# Side-chain swaps in a nanobody against CheX

The target was the chemotaxis protein CheX from Synergistales.

Target sequence: MSEDKKALVMQAICDGFLSIAKDLGERDFSPQSDDQPIGQDKIAVILSMISEDESMRGRFLFEGDAAQIKDLAEGMNGETLSDRAEVFFSVGEFANMVCGKAVTVVNNAYKGTNFRLTPPAIFSGTNMEITTPSVQSTELKYSGPVGLVRIDVGFEGV

Starting nanobody, numbered sequentially along the chain: EVQLQASGGGLVQPGGSLRLSCAASGIDFSFYILSWYRQAPGKQREVVATIANSGLTNYQDSVEGRFTISRDMAKNTVYLQMNSLKPEDTAVYFCNAKTLGRNIERYWGQGTQVTVSS

This is the structural model for those sequences.
Amino acid sequence: MSEDKKALVMQAICDGFLSIAKDLGERDFSPQSDDQPIGQDKIAVILSMISEDESMRGRFLFEGDAAQIKDLAEGMNGETLSDRAEVFFSVGEFANMVCGKAVTVVNNAYKGTNFRLTPPAIFSGTNMEITTPSVQSTELKYSGPVGLVRIDVGFEGV
Amino acid sequence: EVQLQASGGGLVQPGGSLRLSCAASGIDFSFYILSWYRQAPGKQREVVATIANSGLTNYQDSVEGRFTISRDMAKNTVYLQMNSLKPEDTAVYFCNAKTLGRNIERYWGQGTQVTVSS
Repeated sequence: MSEDKKALVMQAICDGFLSIAKDLGERDFSPQSDDQPIGQDKIAVILSMISEDESMRGRFLFEGDAAQIKDLAEGMNGETLSDRAEVFFSVGEFANMVCGKAVTVVNNAYKGTNFRLTPPAIFSGTNMEITTPSVQSTELKYSGPVGLVRIDVGFEGV
Repeated sequence: EVQLQASGGGLVQPGGSLRLSCAASGIDFSFYILSWYRQAPGKQREVVATIANSGLTNYQDSVEGRFTISRDMAKNTVYLQMNSLKPEDTAVYFCNAKTLGRNIERYWGQGTQVTVSS
């Protein structure tokens, strides 16, 4: 993927994350000002953006403190959630909407690319470490109302 | 006018199969989280299966492995394939479409009766 496409995807993801978290989740996030890691109790979402001819792939990782992910999911649903399945569905849908907005921007700017999204995979655990395998990835770190989140995007193909 | 039309219920013997359908008019299902709920007499309505806009699915433990939720966006329809039916699956089944966010939209289909009798 060209550097121009990568830059456009990253900008669209950054803008989409903030606006969707605010509008859909009723939560404000800001760039993290320190280098504190996400805590030991985490929830993560992974999905892929795949071009029509399958020559280009982007991998989107959204990971955060479990409490912050739950808080975002509750904002999206307008109620407290006691069922972990509802938290997982909500964060998966959040990731899909952020990435959906981003691929729409790229597909409009670079006709013929026609990225599509895979269904999200959701992971959770205590003391779980999630690393992004890859050569070229970009990380965005944010502080939310009750915890930390990060977004990591890796690209394959050129 | 939003309408969700559920169909495909009926009487079946234990171990049998049914396929429920729910077709929508007035909304585009591709923007909604879709679910099947069921309600047995005297009980609260409970979620059975859900498919998110992303394609992610979730099932109630008692039906996992036996039921499959799916959708056909061209027909604006959500399905529930029910296999290996048991008497405890007897209920009125409802489809539901829901959005997320500040102004949550929710729409319910009319129920379709599923009866599993030995």

None of these binders was made or assayed; every structure and binding effect was predicted.

## Round 1

Once p.Ser54Thr + p.Gly55Ser + p.Leu56Tyr + p.Arg102Phe was in place, the binder was predicted to hold CheX more loosely. The swaps added bulk to CDR2 and traded a CDR3 charge for a ring. Neither version docked convincingly, so contacts offered no explanation. The starting design remained our template, the best design so far.

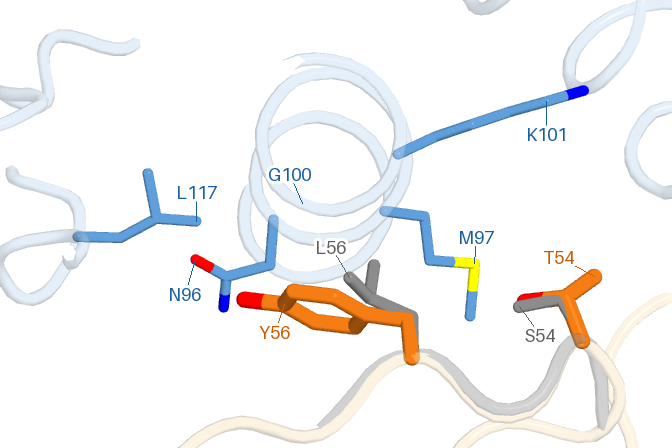
Here are p.Leu56Tyr and p.Ser54Thr near target Asn96, Met97 and Lys101, with the old binder overlaid on the new pose (old side chains gray, new ones orange, target blue). Here and below, any dashes link polar atoms that lie close in one sampled model; the text counts only contacts that most of the models share.

## Round 2

On its own, the p.Phe29Leu + p.Ile33Leu + p.Asn103Asp + p.Ile104Val variant was predicted to bind less tightly than the template. It reshaped hydrophobic side chains in CDR1 and CDR3 and added a negative charge, but its placement remained uncertain. We kept the template.

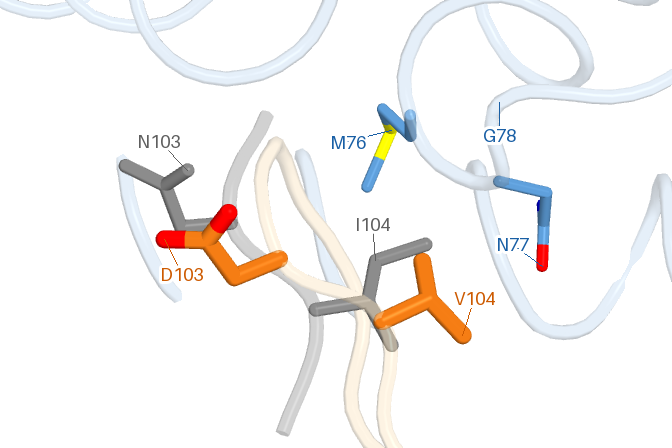
This view shows p.Ile104Val and p.Asn103Asp with target Met76, Asn77 and Gly78.

## Round 3

Adding p.Ala52Ser + p.Leu100Gln + p.Gly101Met + p.Ile104Asp was expected to weaken binding. Two greasy CDR3 residues turned polar and a flexible glycine gained a side chain. With no reliable pose to inspect, we could blame no single swap, and none was kept.

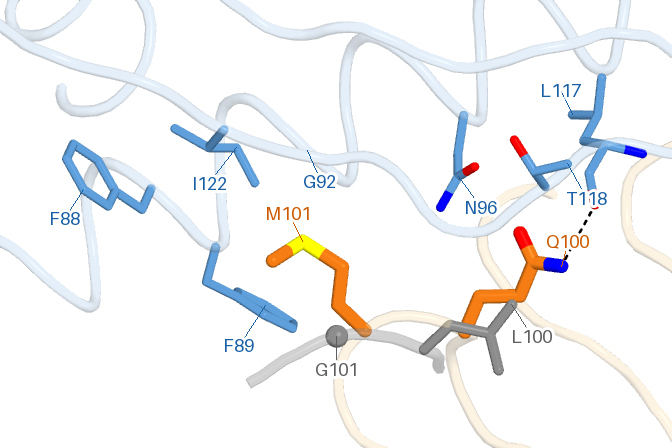
With the old binder overlaid on the new pose, p.Leu100Gln and p.Gly101Met appear beside target Phe89, Asn96 and Ile122.

## Round 4

For p.Thr57Ser + p.Asn58Ser + p.Gly101Ser + p.Arg102Ile versus the template, the prediction was weaker binding. Trimming CDR2 to serines while removing a CDR3 charge left the docking unresolved, and the template stood.

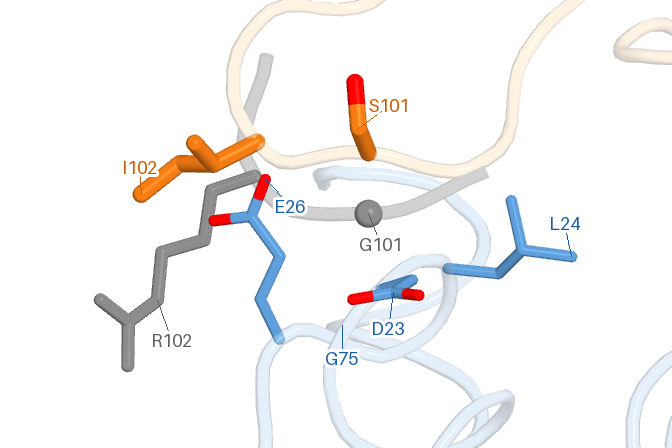
Target Asp23, Leu24 and Glu26 accompany p.Arg102Ile and p.Gly101Ser, with the old binder superposed on the new pose.

## Round 5

We compared p.Ser54Glu + p.Thr57Ile + p.Gly101Ile + p.Arg102Trp with the template, and its modelled binding was judged worse. A more hydrophobic CDR3 and an acid in CDR2 produced no trustworthy complex, so these swaps were dropped.

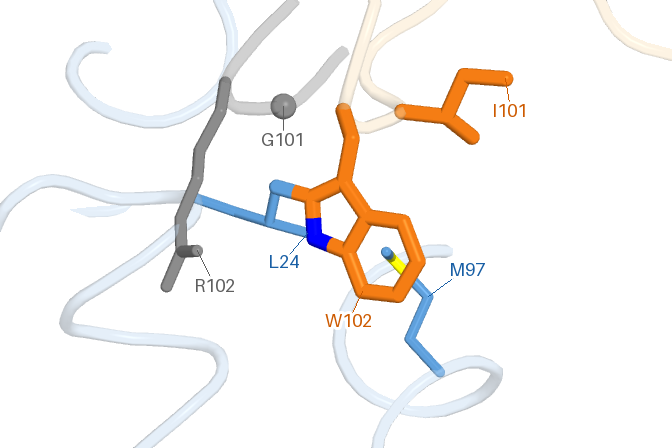
The swaps p.Arg102Trp and p.Gly101Ile are drawn with target Leu24 and Met97, the old binder laid over the new pose.

## Round 6

Upon p.Phe31Leu + p.Ala52Ser + p.Thr57Ile + p.Asn58Arg, the complex was predicted to form more readily. This became the template, and now we had a credible pose.

In CDR2, Arg58 made a salt bridge to target Asp83 and lay against Ala85 and Phe89. Arginine suits such a spot, with a charged tip for the acid and a long stem for nonpolar neighbors. The binder's Ser52 touched target Phe89 and hydrogen-bonded to Glu93. Its Ile57 only grazed Phe89, and Leu31 in CDR1 made no lasting contact. Because the swaps arrived together, we could not yet divide the credit.

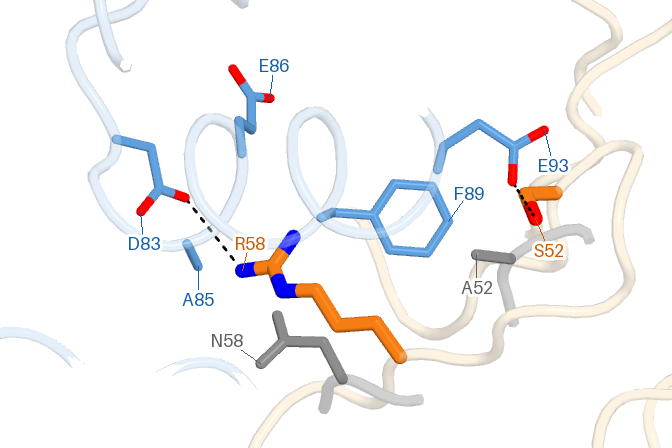
Here p.Asn58Arg and p.Ala52Ser appear with target Asp83, Ala85, Phe89 and Glu93.

## Round 7

With p.Thr50Ser + p.Ser52Thr + p.Leu56Ala + p.Ile57Phe installed, the binder was predicted to grip far more loosely. All of these binder positions had bordered target Phe89, and Leu56 had also reached Gly92 and Pro120. Shrinking that leucine and Thr50 may have stripped away hydrophobic cover, but the new pose was too uncertain to tell. The template stayed.

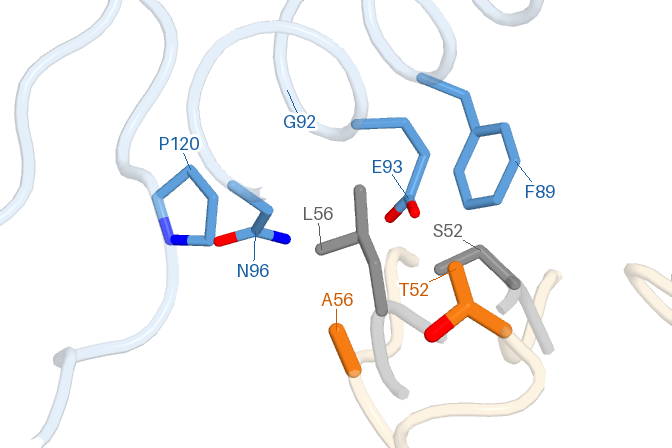
This close-up shows p.Leu56Ala and p.Ser52Thr with target Phe89, Glu93 and Pro120.

## Round 8

Taken alone, p.Arg58Asn, a return to the starting residue, was predicted to bind less tightly than the template. No dependable pose survived. Asparagine is short and neutral, so it presumably could neither pair with target Asp83 nor cover Ala85 and Phe89 as arginine had. This isolated Arg58 as a contributor, and we kept it.

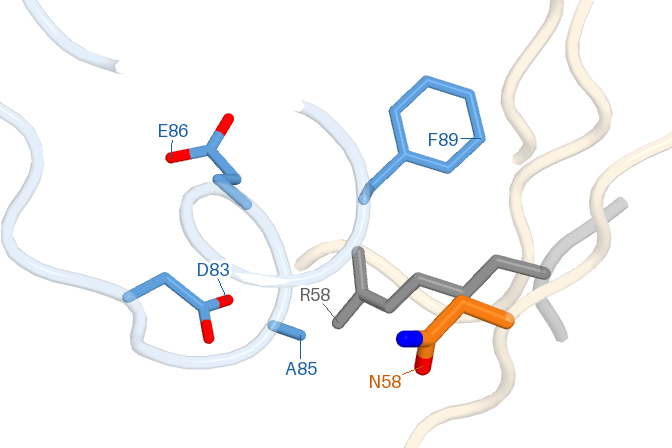
The swap p.Arg58Asn is drawn among target Asp83, Ala85, Glu86 and Phe89.

## Round 9

Introducing p.Leu100Thr was expected to make binding much weaker. In CDR3, Leu100 had nestled against target Leu24, Met76 and Asn77; with threonine, the binder lost its defined placement. The shorter, branched side chain probably could not fill that space. Leucine stayed.

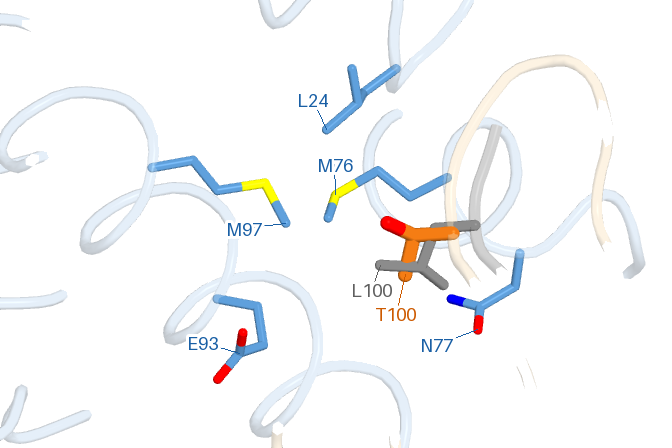
Target Leu24, Met76 and Asn77 are shown around p.Leu100Thr.

## Round 10

Setting p.Ser52Ala + p.Asn53His + p.Arg58Leu + p.Arg106Lys against the template gave weaker predicted binding and no clear pose. Alanine lacked the hydroxyl that had bonded to target Glu93, and leucine lacked the charge for Asp83. The binder's Asn53 had only brushed Glu93, while its Arg106 had paired with target Glu79. Any of these changes could have mattered, and none went forward.

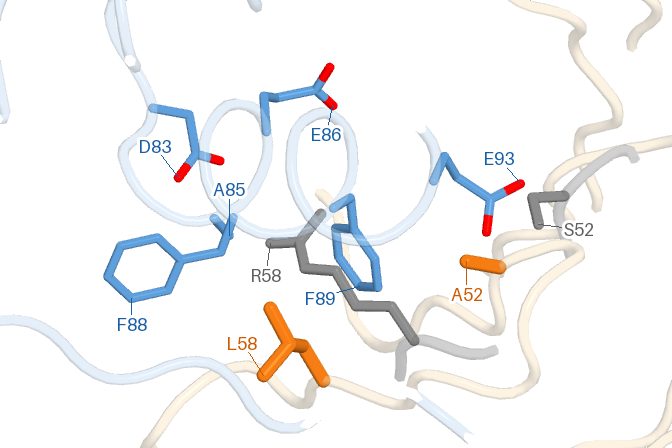
Here are p.Arg58Leu and p.Ser52Ala beside target Asp83, Phe89 and Glu93.

## Round 11

We weighed p.Phe29Ile + p.Ser52Ala + p.Ile57Thr + p.Arg58Leu against the template, and its computed binding came out worse, with docking again unresolved. The binder's Phe29 and Ile57 had offered little or no contact, so suspicion fell on the swaps shared with round 10, which removed the partners of target Glu93 and Asp83. We left the template unchanged.

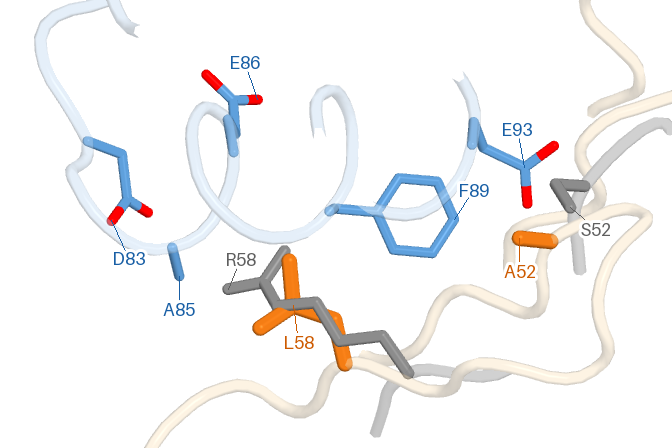
This variant's p.Arg58Leu and p.Ser52Ala appear with target Asp83, Ala85, Phe89 and Glu93.

## Round 12

After p.Leu56Phe + p.Arg58Lys + p.Leu100Tyr + p.Gly101Arg, the complex was predicted to form far less readily. Both contacting leucines became rings, and lysine kept the charge at 58 but changed its shape. The binder's Gly101 had made a backbone-to-backbone hydrogen bond with target Met76, a close approach that arginine might obstruct. Without a reliable pose that remained a guess, and the set was discarded.

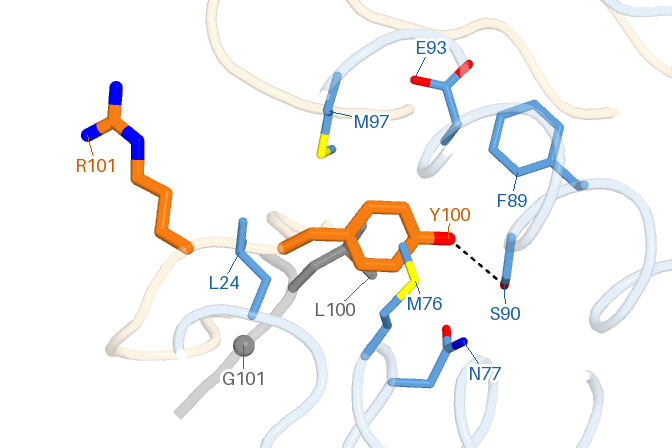
The swaps p.Leu100Tyr and p.Gly101Arg are shown with target Leu24, Met76, Asn77 and Glu93.

## Round 13

Once it carried p.Ile57Pro, the binder was predicted to hold the target more loosely. It lost only a glancing touch on target Phe89 at that position, but the whole pose moved. Binder Tyr37 gained a hydrogen bond and packing with target Glu86, and Val47 a backbone hydrogen bond to Asp83. Meanwhile, binder Ser54 lost its hydrogen bonds to Glu93 and Asn96. Proline's rigid backbone may have repositioned CDR2, so that even a peripheral residue mattered. Isoleucine stayed.

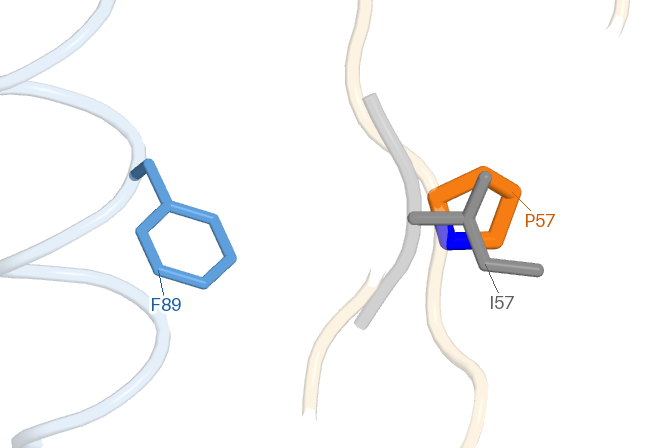
Here p.Ile57Pro is drawn beside target Phe89.

## Round 14

Taken as a whole, p.Ile33Arg + p.Ser52Met + p.Leu100Tyr + p.Ile104Ser was predicted to bind more tightly, and it became the template.

In CDR1, position 33 exchanged packing on target Phe89 for a salt bridge to Glu86. Binder Met52 gave up serine's hydrogen bond but packed against Phe89 and Glu93. Tyr100 left target Leu24, kept Met76 and Asn77, and reached Glu93 and Met97. Ser104 let go of Asn77.

Elsewhere, the backbones of binder Asn53 and Arg102 gained hydrogen bonds to target Glu93 and Glu26, respectively, while Thr50 lost touch with Phe89. No single swap could claim the gain. Notice that Tyr100 had also appeared in round 12, in different company.

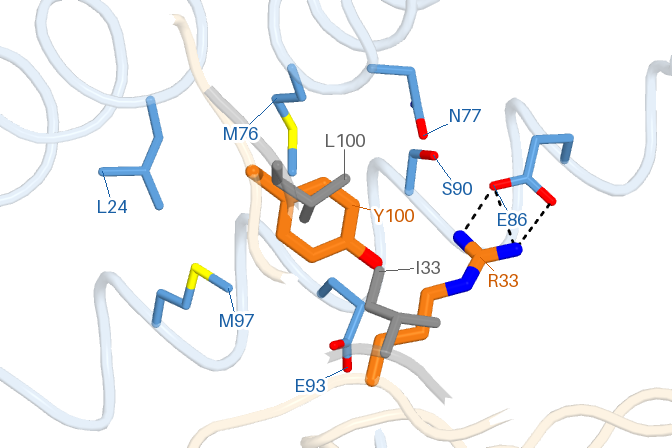
This view shows p.Leu100Tyr and p.Ile33Arg with target Met76, Glu86, Glu93 and Met97.

## Round 15

Adding p.Tyr100His was expected to tighten binding, and this variant took over as template. Histidine gave up tyrosine's contacts with target Asn77 and Met97. It still packed against Met76 and Glu93, and now hydrogen-bonded to both, using the backbone of Met76. A compact ring with polar nitrogens apparently suited this partly polar site better.

Binder Arg33 also gained a salt bridge to Glu93, and Asn53 a backbone hydrogen bond to target Asn96. Hydrogen bonds from binder Ser54 to Glu93 and from Lys98 to Asn77 were lost.

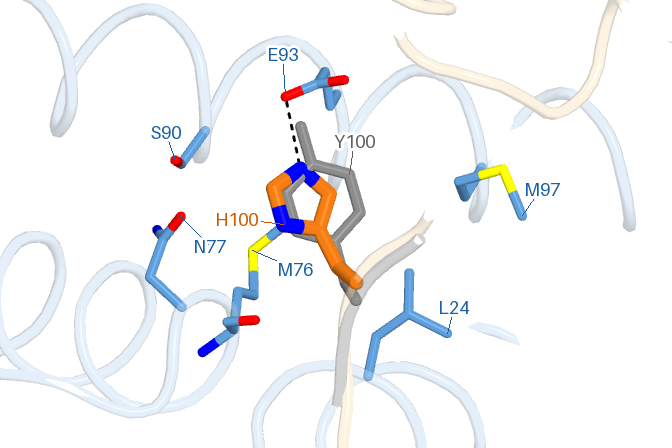
The swap p.Tyr100His appears among target Met76, Asn77, Glu93 and Met97.

## Round 16

For p.Met52Ser versus the template, the prediction was far weaker binding. Serine still touched target Phe89 and Glu93, but the pose shifted. Binder Arg33 and Thr50 settled against Phe89, and Ser54 regained a hydrogen bond to Asn96. However, Arg33 lost its bridge to Glu93, and Asn53 lost its packing there and its backbone bond to Asn96.

Serine had served in the earlier template. In this one, methionine's bulk seemed to hold its neighbors in register, so we kept it.

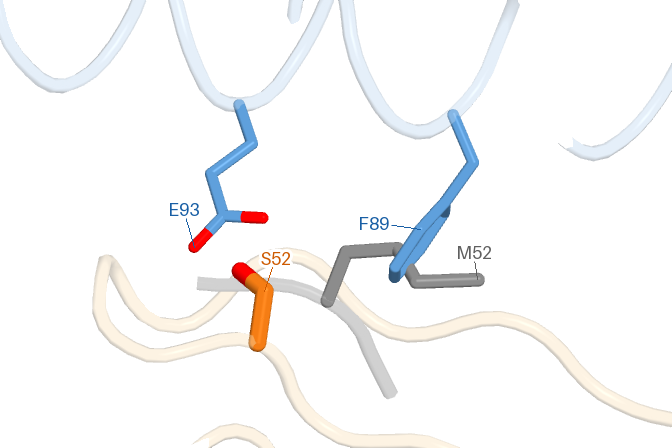
Here is p.Met52Ser with target Phe89 and Glu93.

## What CheX wanted from a binder

The best design overall came from round 15. Its predicted binding was far better than the starting design's, though the modelled interface was only moderately certain.

Final sequence: EVQLQASGGGLVQPGGSLRLSCAASGIDFSLYRLSWYRQAPGKQREVVATIMNSGLIRYQDSVEGRFTISRDMAKNTVYLQMNSLKPEDTAVYFCNAKTHGRNSERYWGQGTQVTVSS

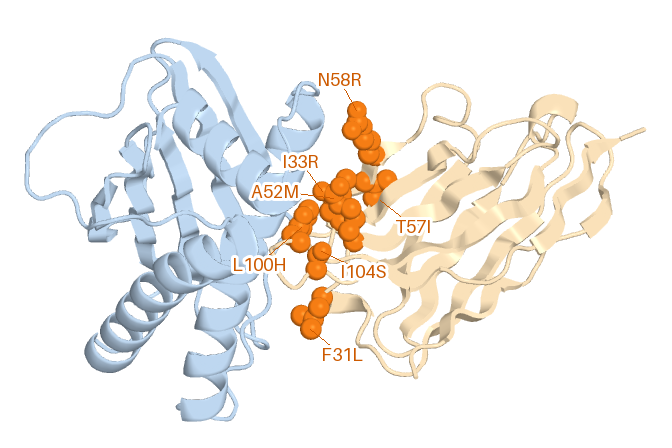
The whole final complex shows the target in pale blue, the binder in pale orange, and side chains that differ from the start as orange spheres.

The predictions favored covering the target's helical Phe89 while pairing with the acids around it. Binder Met52 and Leu56 supplied nonpolar cover, with Leu56 extending to target Pro120. Arg58 met Asp83, and Arg33 met Glu86 and Glu93, although Arg33 was never tested alone. The binder's small, polar Asn53 and Ser54 lay against target Asn96.

In CDR3, the predictions favored histidine at 100, able both to pack and to hydrogen-bond with target Met76 and Glu93. Beside it, the backbones of binder Gly101 and Arg102 bonded to Met76 and Glu26, respectively.

The clearest changes to avoid were those tested singly: asparagine at 58, threonine at 100, proline at 57 and, in the final setting, serine at 52. Overall, the predictions favored arginines facing the acids, enough bulk over Phe89, and a compact polar ring beside Met76.